# A Minibinder for an Archaeal PAS Sensor Histidine Kinase

The target is a PAS sensor histidine kinase from Archaea, possibly just one domain of it.

Target sequence: MDLIDCLLTETGFEQRRQRLVTRYELDNVATDRPLPAEISEQLGTRDSVLTTRIRQFDTASVGITLSGPSYRDNPILYATETFRDFTGYPLRELQGRNPRLLQGPDTEADAVNTLHEAIDIWERATVELWNYRRDGTRFRTRITVVPVPDSNGVINNWLGLQTTLEQ

Starting binder sequence: SAALSAKLDEVSRANKRVQRPGYTYEDIERFASAVEEALTVFGDELTDAERERLERKQGFAERLFARL

A model of the two together, with the target as the first chain:
């Protein structure tokens, strides 16, 4: 996926982002807003770089999350404005939580197991499942989870890419 | 059975151990051994889905060995 390649590139980030403006309905002008202190104080250098890049996609038509490693239970580090808008959760209620907070009675167990299996073996996966907004209403979503290796090949972060689907 | 459940818990703990920075060859050996034992000793008790998941973990262990 071209969005993933852009976020994870070693060089040429802005050039790649510019090519995605139309596809993902981005503003033409990148934001320079610094990370809020509450966010930046809890991030390592790589998490800060990834989060800064993800914020350039805050209003993209795809919701994006960044989370930590599986051995820490995948705590959410950042979630774009689009993600916050369609889930109804402000960032402060997401940070530190595992994304399962969105699950509910109709969430499909087999889809959840597919995500768990992918995380257990450091693989990408895409599922469609029912999630729940903060107000308890159900919505259909397509989720892709993507492992992000560090320089040693260890998966310290996960990207979550999410779109809402029509009933 | 309780014995299968205990073995699967062992697999899960070893799986998380090999995901931490600084995991060792011994950590990978323990993970691979637990997966193999679940597949061989407890094979008759496994559902098809459980077997497939364990086989994928076996492949993951092979990838981890290759990184050493």
């Amino acid at each position: 996926m071209d969005l993933i390649d852009c976020l994870l590139t070693e060089t040429g980030f802005e050039q790649r982002r510019q090519r995605l403006v139309t596809r993902y309905e981005l503003d033409n002008v990148a934001t320079d807003r610094p990370l809020p202190a509450e966010i930046s104080e809890q991030l390592g250098t790589r998490d800060s770089v990834l989060t800064t890049r993800i914020r350039q996609f805050d209003t993209a038509s795809v919701g994006i999350t960044l989370s930590g490693p599986s051995y820490r239970d995948n705590p959410i580090l950042y979630a774009t404005e689009t993600f916050r808008d369609f889930t109804g959760y402000p960032l402060r209620e997401l940070q530190g939580r595992n994304p399962r907070l969105l699950q509910g009675p109709d969430t499909e167990a087999d889809a959840v197991n597919t995500l768990h299996e992918a995380i257990d073996i450091w693989e990408r996966a895409t599922v469609e499942l029912w999630n729940y907004r903060r107000d308890g209403t159900r919505f259909r979503t397509r989720i892709t989870v993507v492992p992000v290796p560090d320089s040693n090949g260890v998966i310290n972060n996960w990207l979550g890419l999410q779109t809402t689907l029509e009933q | 059975s309780a014995a299968l459940s205990a073995k699967l818990d062992e697999v899960s703990r070893a799986n998380k151990r090999v995901q931490r920075p600084g995991y060792t060859y011994e950590d990978i050996e323990r993970f691979a051994s637990a997966v193999e034992e679940a597949l061989t000793v407890f094979g008759d008790e496994l559902t098809d889905a459980e077997r497939e998941r364990l086989e994928r973990k076996q492949g993951f262990a092979e990838r981890l060995f290759a990184r050493l």

All structures and binding effects described here are computed, and none has been measured.

## The binder's loop and third helix

The first design carries R20M and R53Y. Binder Arg20, in a loop, rests against target Tyr71, while Arg53, in helix 3, lies along target Glu117 and forms a salt bridge with it. Against the incumbent, the best design so far, the variant is predicted to bind far more weakly. No reliable bound arrangement emerges. Tyrosine cannot replace the charge pairing, a plausible cause, though R20M may contribute.

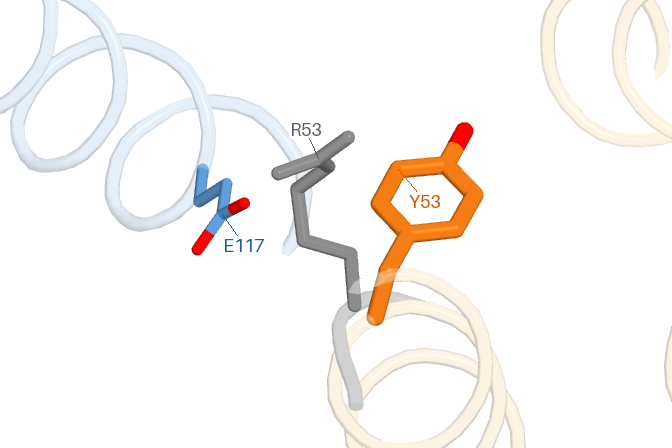
R53Y beside target Glu117, with the old side chain gray, the new one orange and the target's residues blue. Each close-up shows one of several predicted models, with close polar atoms joined by dashes; some don't hold up in repeat predictions, and the text doesn't count them.

The next design combines Q19N and R20E. Gln19, in binder helix 1, hydrogen-bonds to the target's Asp120 backbone and to Trp122, against which it also packs; Arg20 touches Tyr71. This variant, set against the incumbent, is a stronger predicted binder and takes its place. Asn19 keeps those contacts and adds a hydrogen bond to target Ser70, while Glu20 still meets Tyr71. The shorter amide may fit this polar spot better, although the charge reversal could also matter.

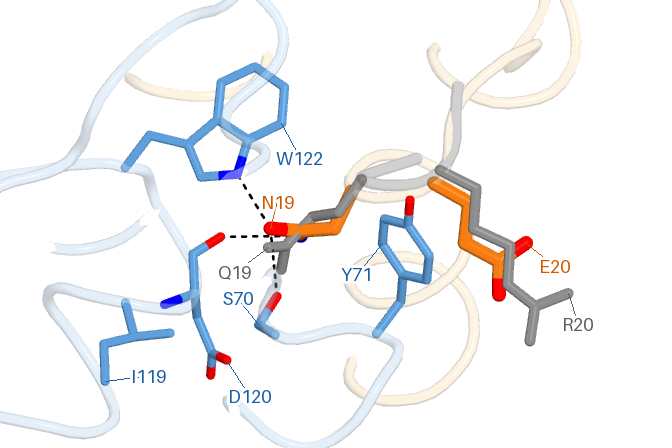
Q19N and R20E with target Ser70, Tyr71, Ile119, Asp120 and Trp122.

F60W and R67K both alter helix 3. Binder Phe60 sits against target Ile121 and Trp122, and Arg67 touches Trp122 and hydrogen-bonds to the target's Gly153 backbone. The swaps are predicted to weaken binding greatly. The model finds no convincing complex. The larger indole may crowd the hydrophobic patch, or lysine may miss the backbone bond.

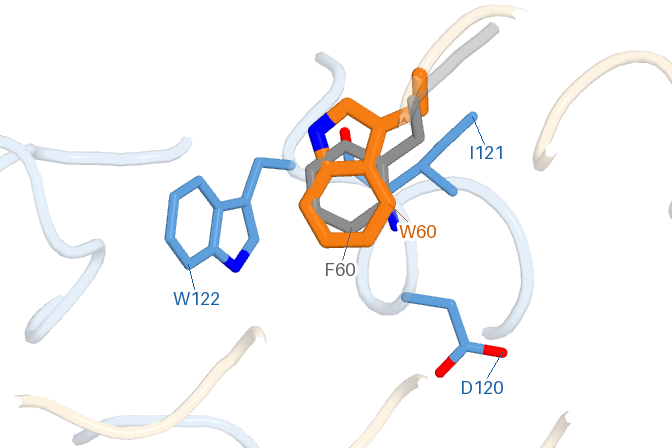
F60W with target Asp120, Ile121 and Trp122.

E20N and K57P replace binder Glu20, which contacts target Tyr71, and Lys57, which forms a salt bridge from helix 3 to target Asp120. Compared with the incumbent, the variant is expected to bind far less tightly. Its placement is uncertain. Proline removes the charge and a backbone hydrogen-bond donor in mid-helix, making it the likelier culprit.

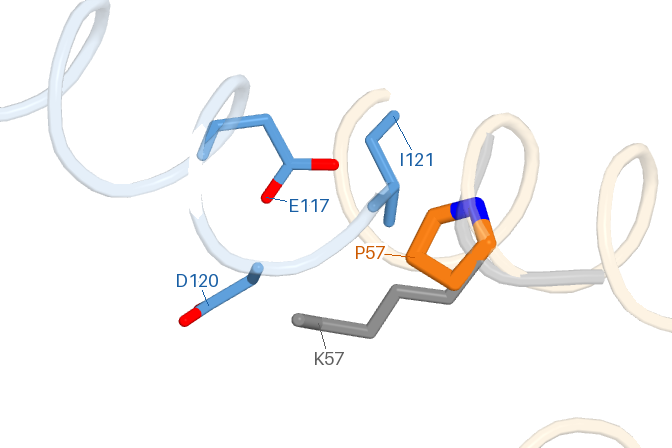
K57P, laid onto the earlier design's pose, with target Glu117, Asp120 and Ile121.

## The rim around target Tyr71, Trp122 and Val154

V18Y and E20L change binder Val18, which grazes target Trp122 from helix 1, and Glu20, still against Tyr71. The resulting design is a much weaker predicted binder than the incumbent. It has no dependable docking position, so contacts offer no explanation.

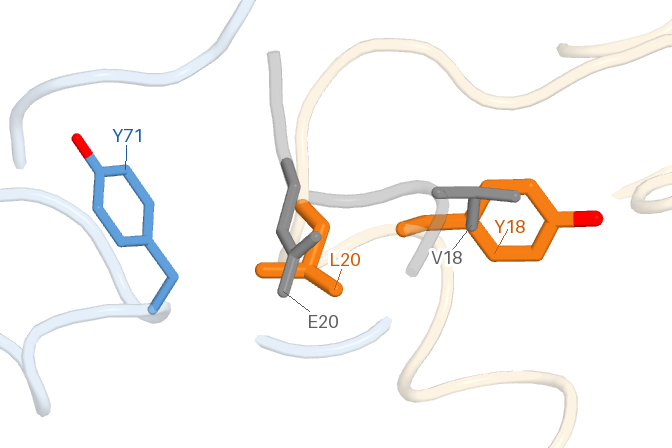
E20L and V18Y with target Tyr71.

Y23P and D48P introduce prolines. The binder's loop residue Tyr23 only brushes target Trp122 and Val154, and Asp48, near the start of helix 3, has no lasting target contact. The pair improves predicted binding, and this design becomes the incumbent. Neither proline holds a contact with the target, so the benefit may be indirect: proline restricts the backbone and often suits loops and the first turn of a helix.

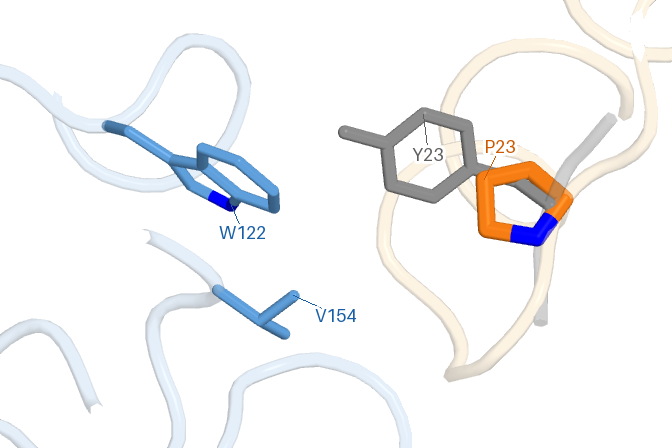
Y23P with target Trp122 and Val154.

R67M and L68Q alter the binder's C-terminus. In the incumbent, Arg67 hydrogen-bonds to the backbones of target Asn152 and Gly153 and rests on the latter, while Leu68 makes no consistent contact. Of the two designs, the variant is modelled to bind more tightly, and both swaps are kept. Met67 packs against target Trp122, Gly153 and Val154, and Gln68 stays clear. Elsewhere, binder Asn19 stops packing on Trp122 and Glu20 loosens from Tyr71. A flexible, nonpolar side chain on this hydrophobic patch probably outweighs the losses, though Gln68 may share the credit.

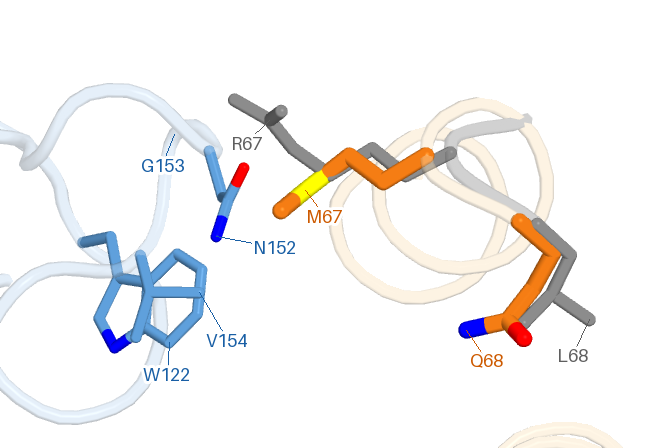
R67M and L68Q with target Trp122, Asn152, Gly153 and Val154.

## The acidic stretch from target Glu117 to Glu123

R53K and R63F replace two arginines of binder helix 3. Arg53 pairs with target Glu117, and Arg63 both forms a salt bridge with target Glu123 and hydrogen-bonds to the Ile121 backbone. Set against the incumbent, this is a far weaker binder in the prediction. No trustworthy complex forms. Phenylalanine can make neither polar contact of Arg63, and lysine may be an imperfect substitute at 53.

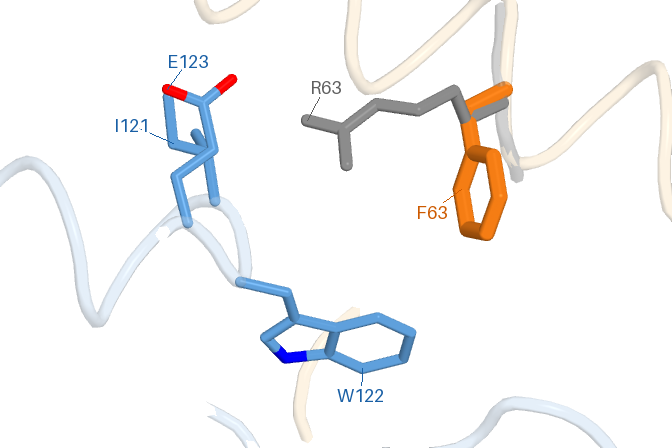
R63F, laid onto the earlier design's pose, with target Ile121, Trp122 and Glu123.

P21K and R53I change the binder's loop residue Pro21, which lies against target Tyr71, and the Arg53 that pairs with Glu117. Together they sharply reduce predicted binding. The binder's position is unresolved. Isoleucine offers the carboxylate no partner, and losing proline may also loosen the loop.

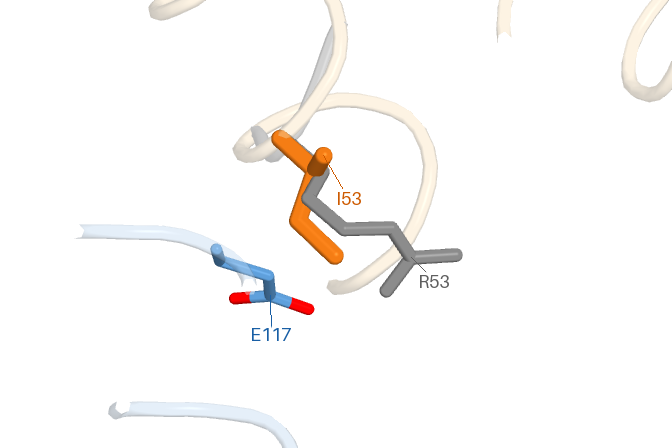
R53I, laid onto the earlier design's pose, with target Glu117.

R53E and K57N act on the binder residues that form salt bridges with target Glu117 and Asp120. Here the variant is expected to bind much more weakly than the incumbent. The model cannot place it with confidence. Glu53 would face a like charge and Asn57 is neutral, so electrostatic attraction to this stretch probably suffers.

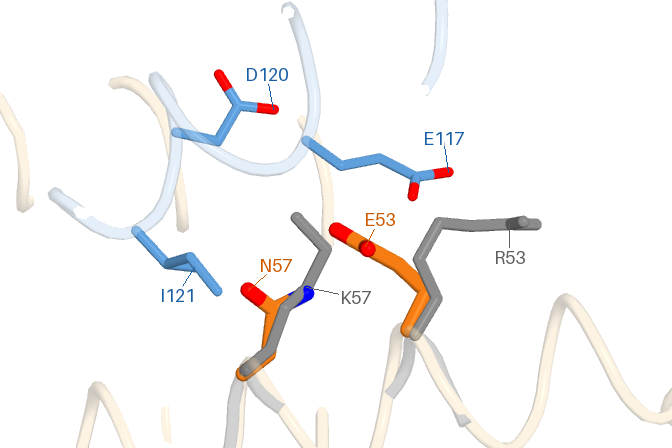
R53E and K57N, laid onto the earlier design's pose, with target Glu117, Asp120 and Ile121.

E20Q and R63H replace binder Glu20, now only skimming target Tyr71, and Arg63, the partner of target Ile121 and Glu123. The variant is a far poorer predicted binder than the incumbent. It yields no credible bound structure. Histidine, shorter and mostly uncharged, seems unlikely to do both jobs of the arginine, though the effect of E20Q is not isolated.

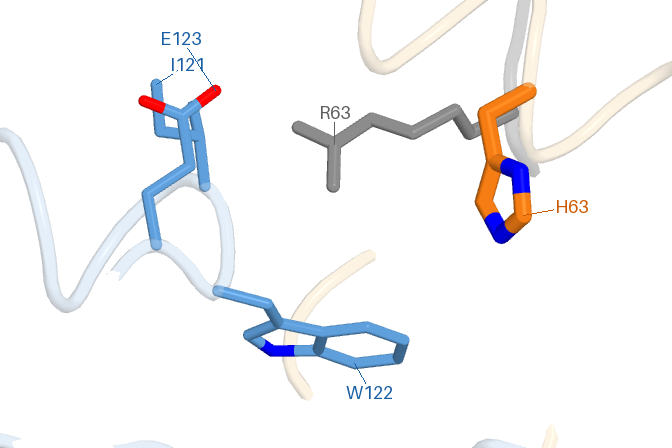
R63H, laid onto the earlier design's pose, with target Ile121, Trp122 and Glu123.

## Binder contacts near target Ser70 and Asp120

N19S and K57A shorten two binder side chains. Asn19 hydrogen-bonds to target Ser70, Trp122 and the Asp120 backbone, and Lys57 pairs with the Asp120 side chain. These swaps weaken computed binding severely. No binding mode is well supported. Serine probably cannot span the amide's partners and alanine has no charge, so both holds on Asp120 may go at once.

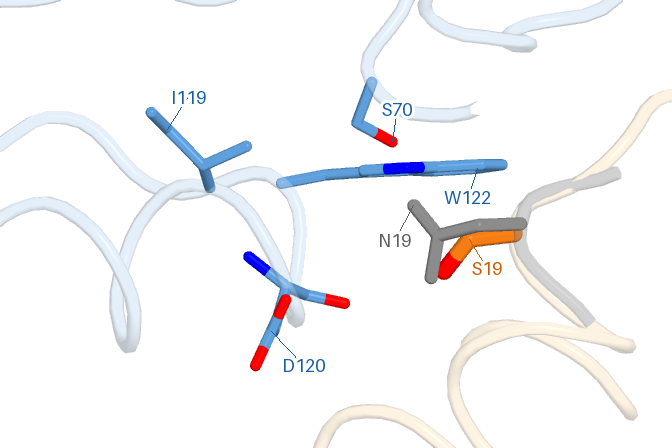
N19S, laid onto the earlier design's pose, with target Ser70, Ile119, Asp120 and Trp122.

P21W and K57I put hydrophobic side chains in place of binder Pro21, on target Tyr71, and Lys57, opposite Asp120. Relative to the incumbent, the variant is predicted to bind more weakly. Trp21 still meets Tyr71, but Ile57 merely grazes target Ile121. Binder Arg53 gains a hydrogen bond to the Glu117 backbone, which apparently does not make up for the missing salt bridge.

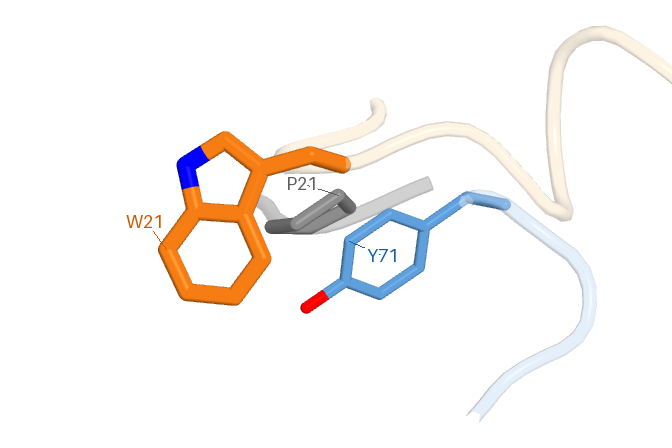
P21W with target Tyr71.

## Helix 3 along target Trp122 and its neighbors

E20M and M67P exchange binder Glu20, in slight contact with target Tyr71, and Met67, which covers target Trp122, Gly153 and Val154. This design, set against the incumbent, is a much weaker predicted binder. Met20 packs on Tyr71, but Pro67 keeps no stable contact. Uncovering the hydrophobic patch, and perhaps distorting the helix end, likely costs more than Met20 returns.

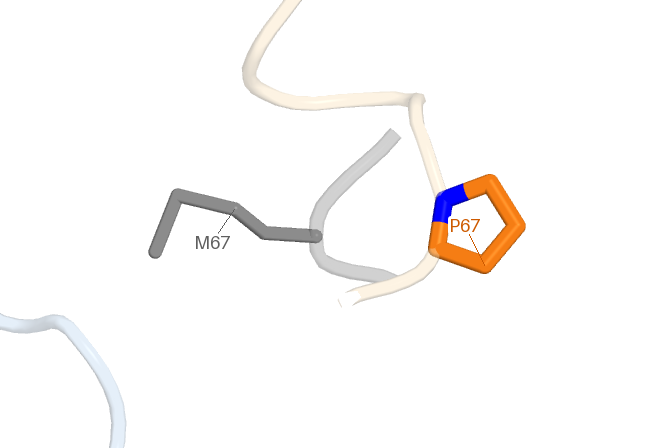
M67P, with the old binder laid onto the new pose and no target residue close enough to be drawn.

N19Q and R63A alter binder Asn19, bonded to target Ser70, Asp120 and Trp122, and Arg63, bonded to Ile121 and Glu123. They are predicted to weaken binding markedly. Gln19 keeps the bonds to Asp120 and Trp122 and packs on the latter, but misses Ser70, while Ala63 loses hold of the target. Binder Lys16 and Glu20 settle against Tyr71, and Arg53 loses its salt bridge. The starting design docks with Gln19, which suggests that removing Arg63 does more of the harm.

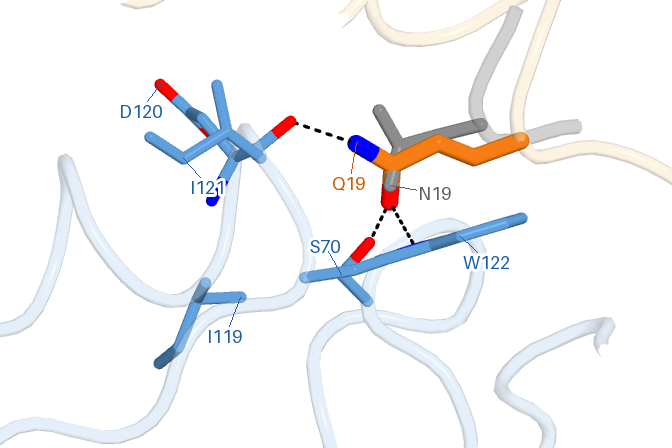
N19Q with target Ser70, Ile119, Asp120, Ile121 and Trp122.

R53K and L64F change binder Arg53, paired with target Glu117, and Leu64, which rests on Trp122. The variant is expected to bind far less tightly than the incumbent. Lys53 touches Glu117 without forming the salt bridge, Phe64 stays on Trp122, and binder Asn19 loses its bond to target Ser70. Positive charge alone may be insufficient at 53, or the bulkier ring may shift the binder.

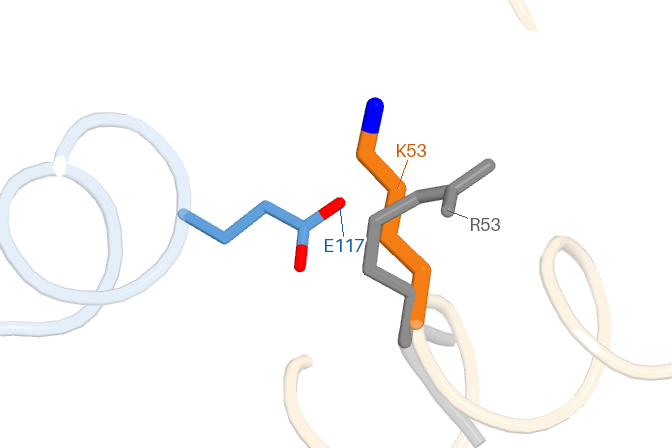
R53K with target Glu117.

## What the target asks of a binder

The best design carries Q19N, R20E, Y23P, D48P, R67M and L68Q. It is predicted to bind far better than the starting design, with a confidently modelled interface.

Final binder sequence: SAALSAKLDEVSRANKRVNEPGPTYEDIERFASAVEEALTVFGDELTPAERERLERKQGFAERLFAMQ

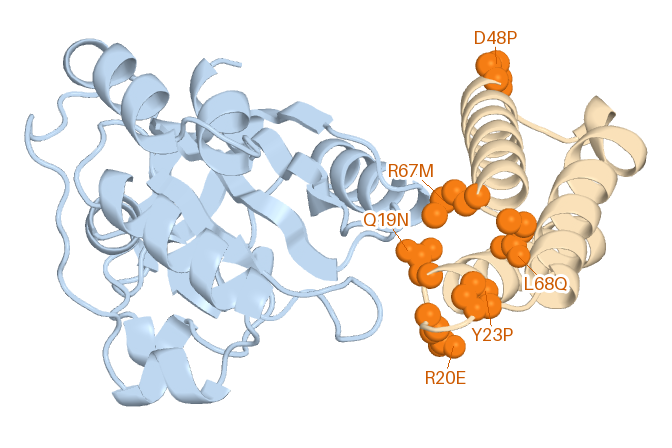
The whole final complex, with the target pale blue, the binder pale orange and the side chains that differ from the start as orange spheres.

The predictions favor a helix that presents long, positive side chains to the target's acidic stretch: binder Arg53 to Glu117, Lys57 to Asp120, and Arg56 and Arg63 to Glu123. Alongside them, they favor moderately sized nonpolar residues, with Phe60 on target Ile121 and Trp122, Leu64 on Trp122, and Met67 across Trp122, Gly153 and Val154.

Small amides suit binder helix 1, where Asn15 and Asn19 bond to the target's Asp120 backbone and Asn19 also reaches Ser70 and Trp122. Binder Pro21 supplies the packing against target Tyr71, and prolines at 23 and 48 are favored as a pair without steady contact.

Because every swap comes with a partner, blame for any single one remains an inference. Even so, the predictions argue against replacing Arg53, Lys57 or Arg63, enlarging the side chains at 60 or 64, shortening Asn19, and putting proline at 57 or 67.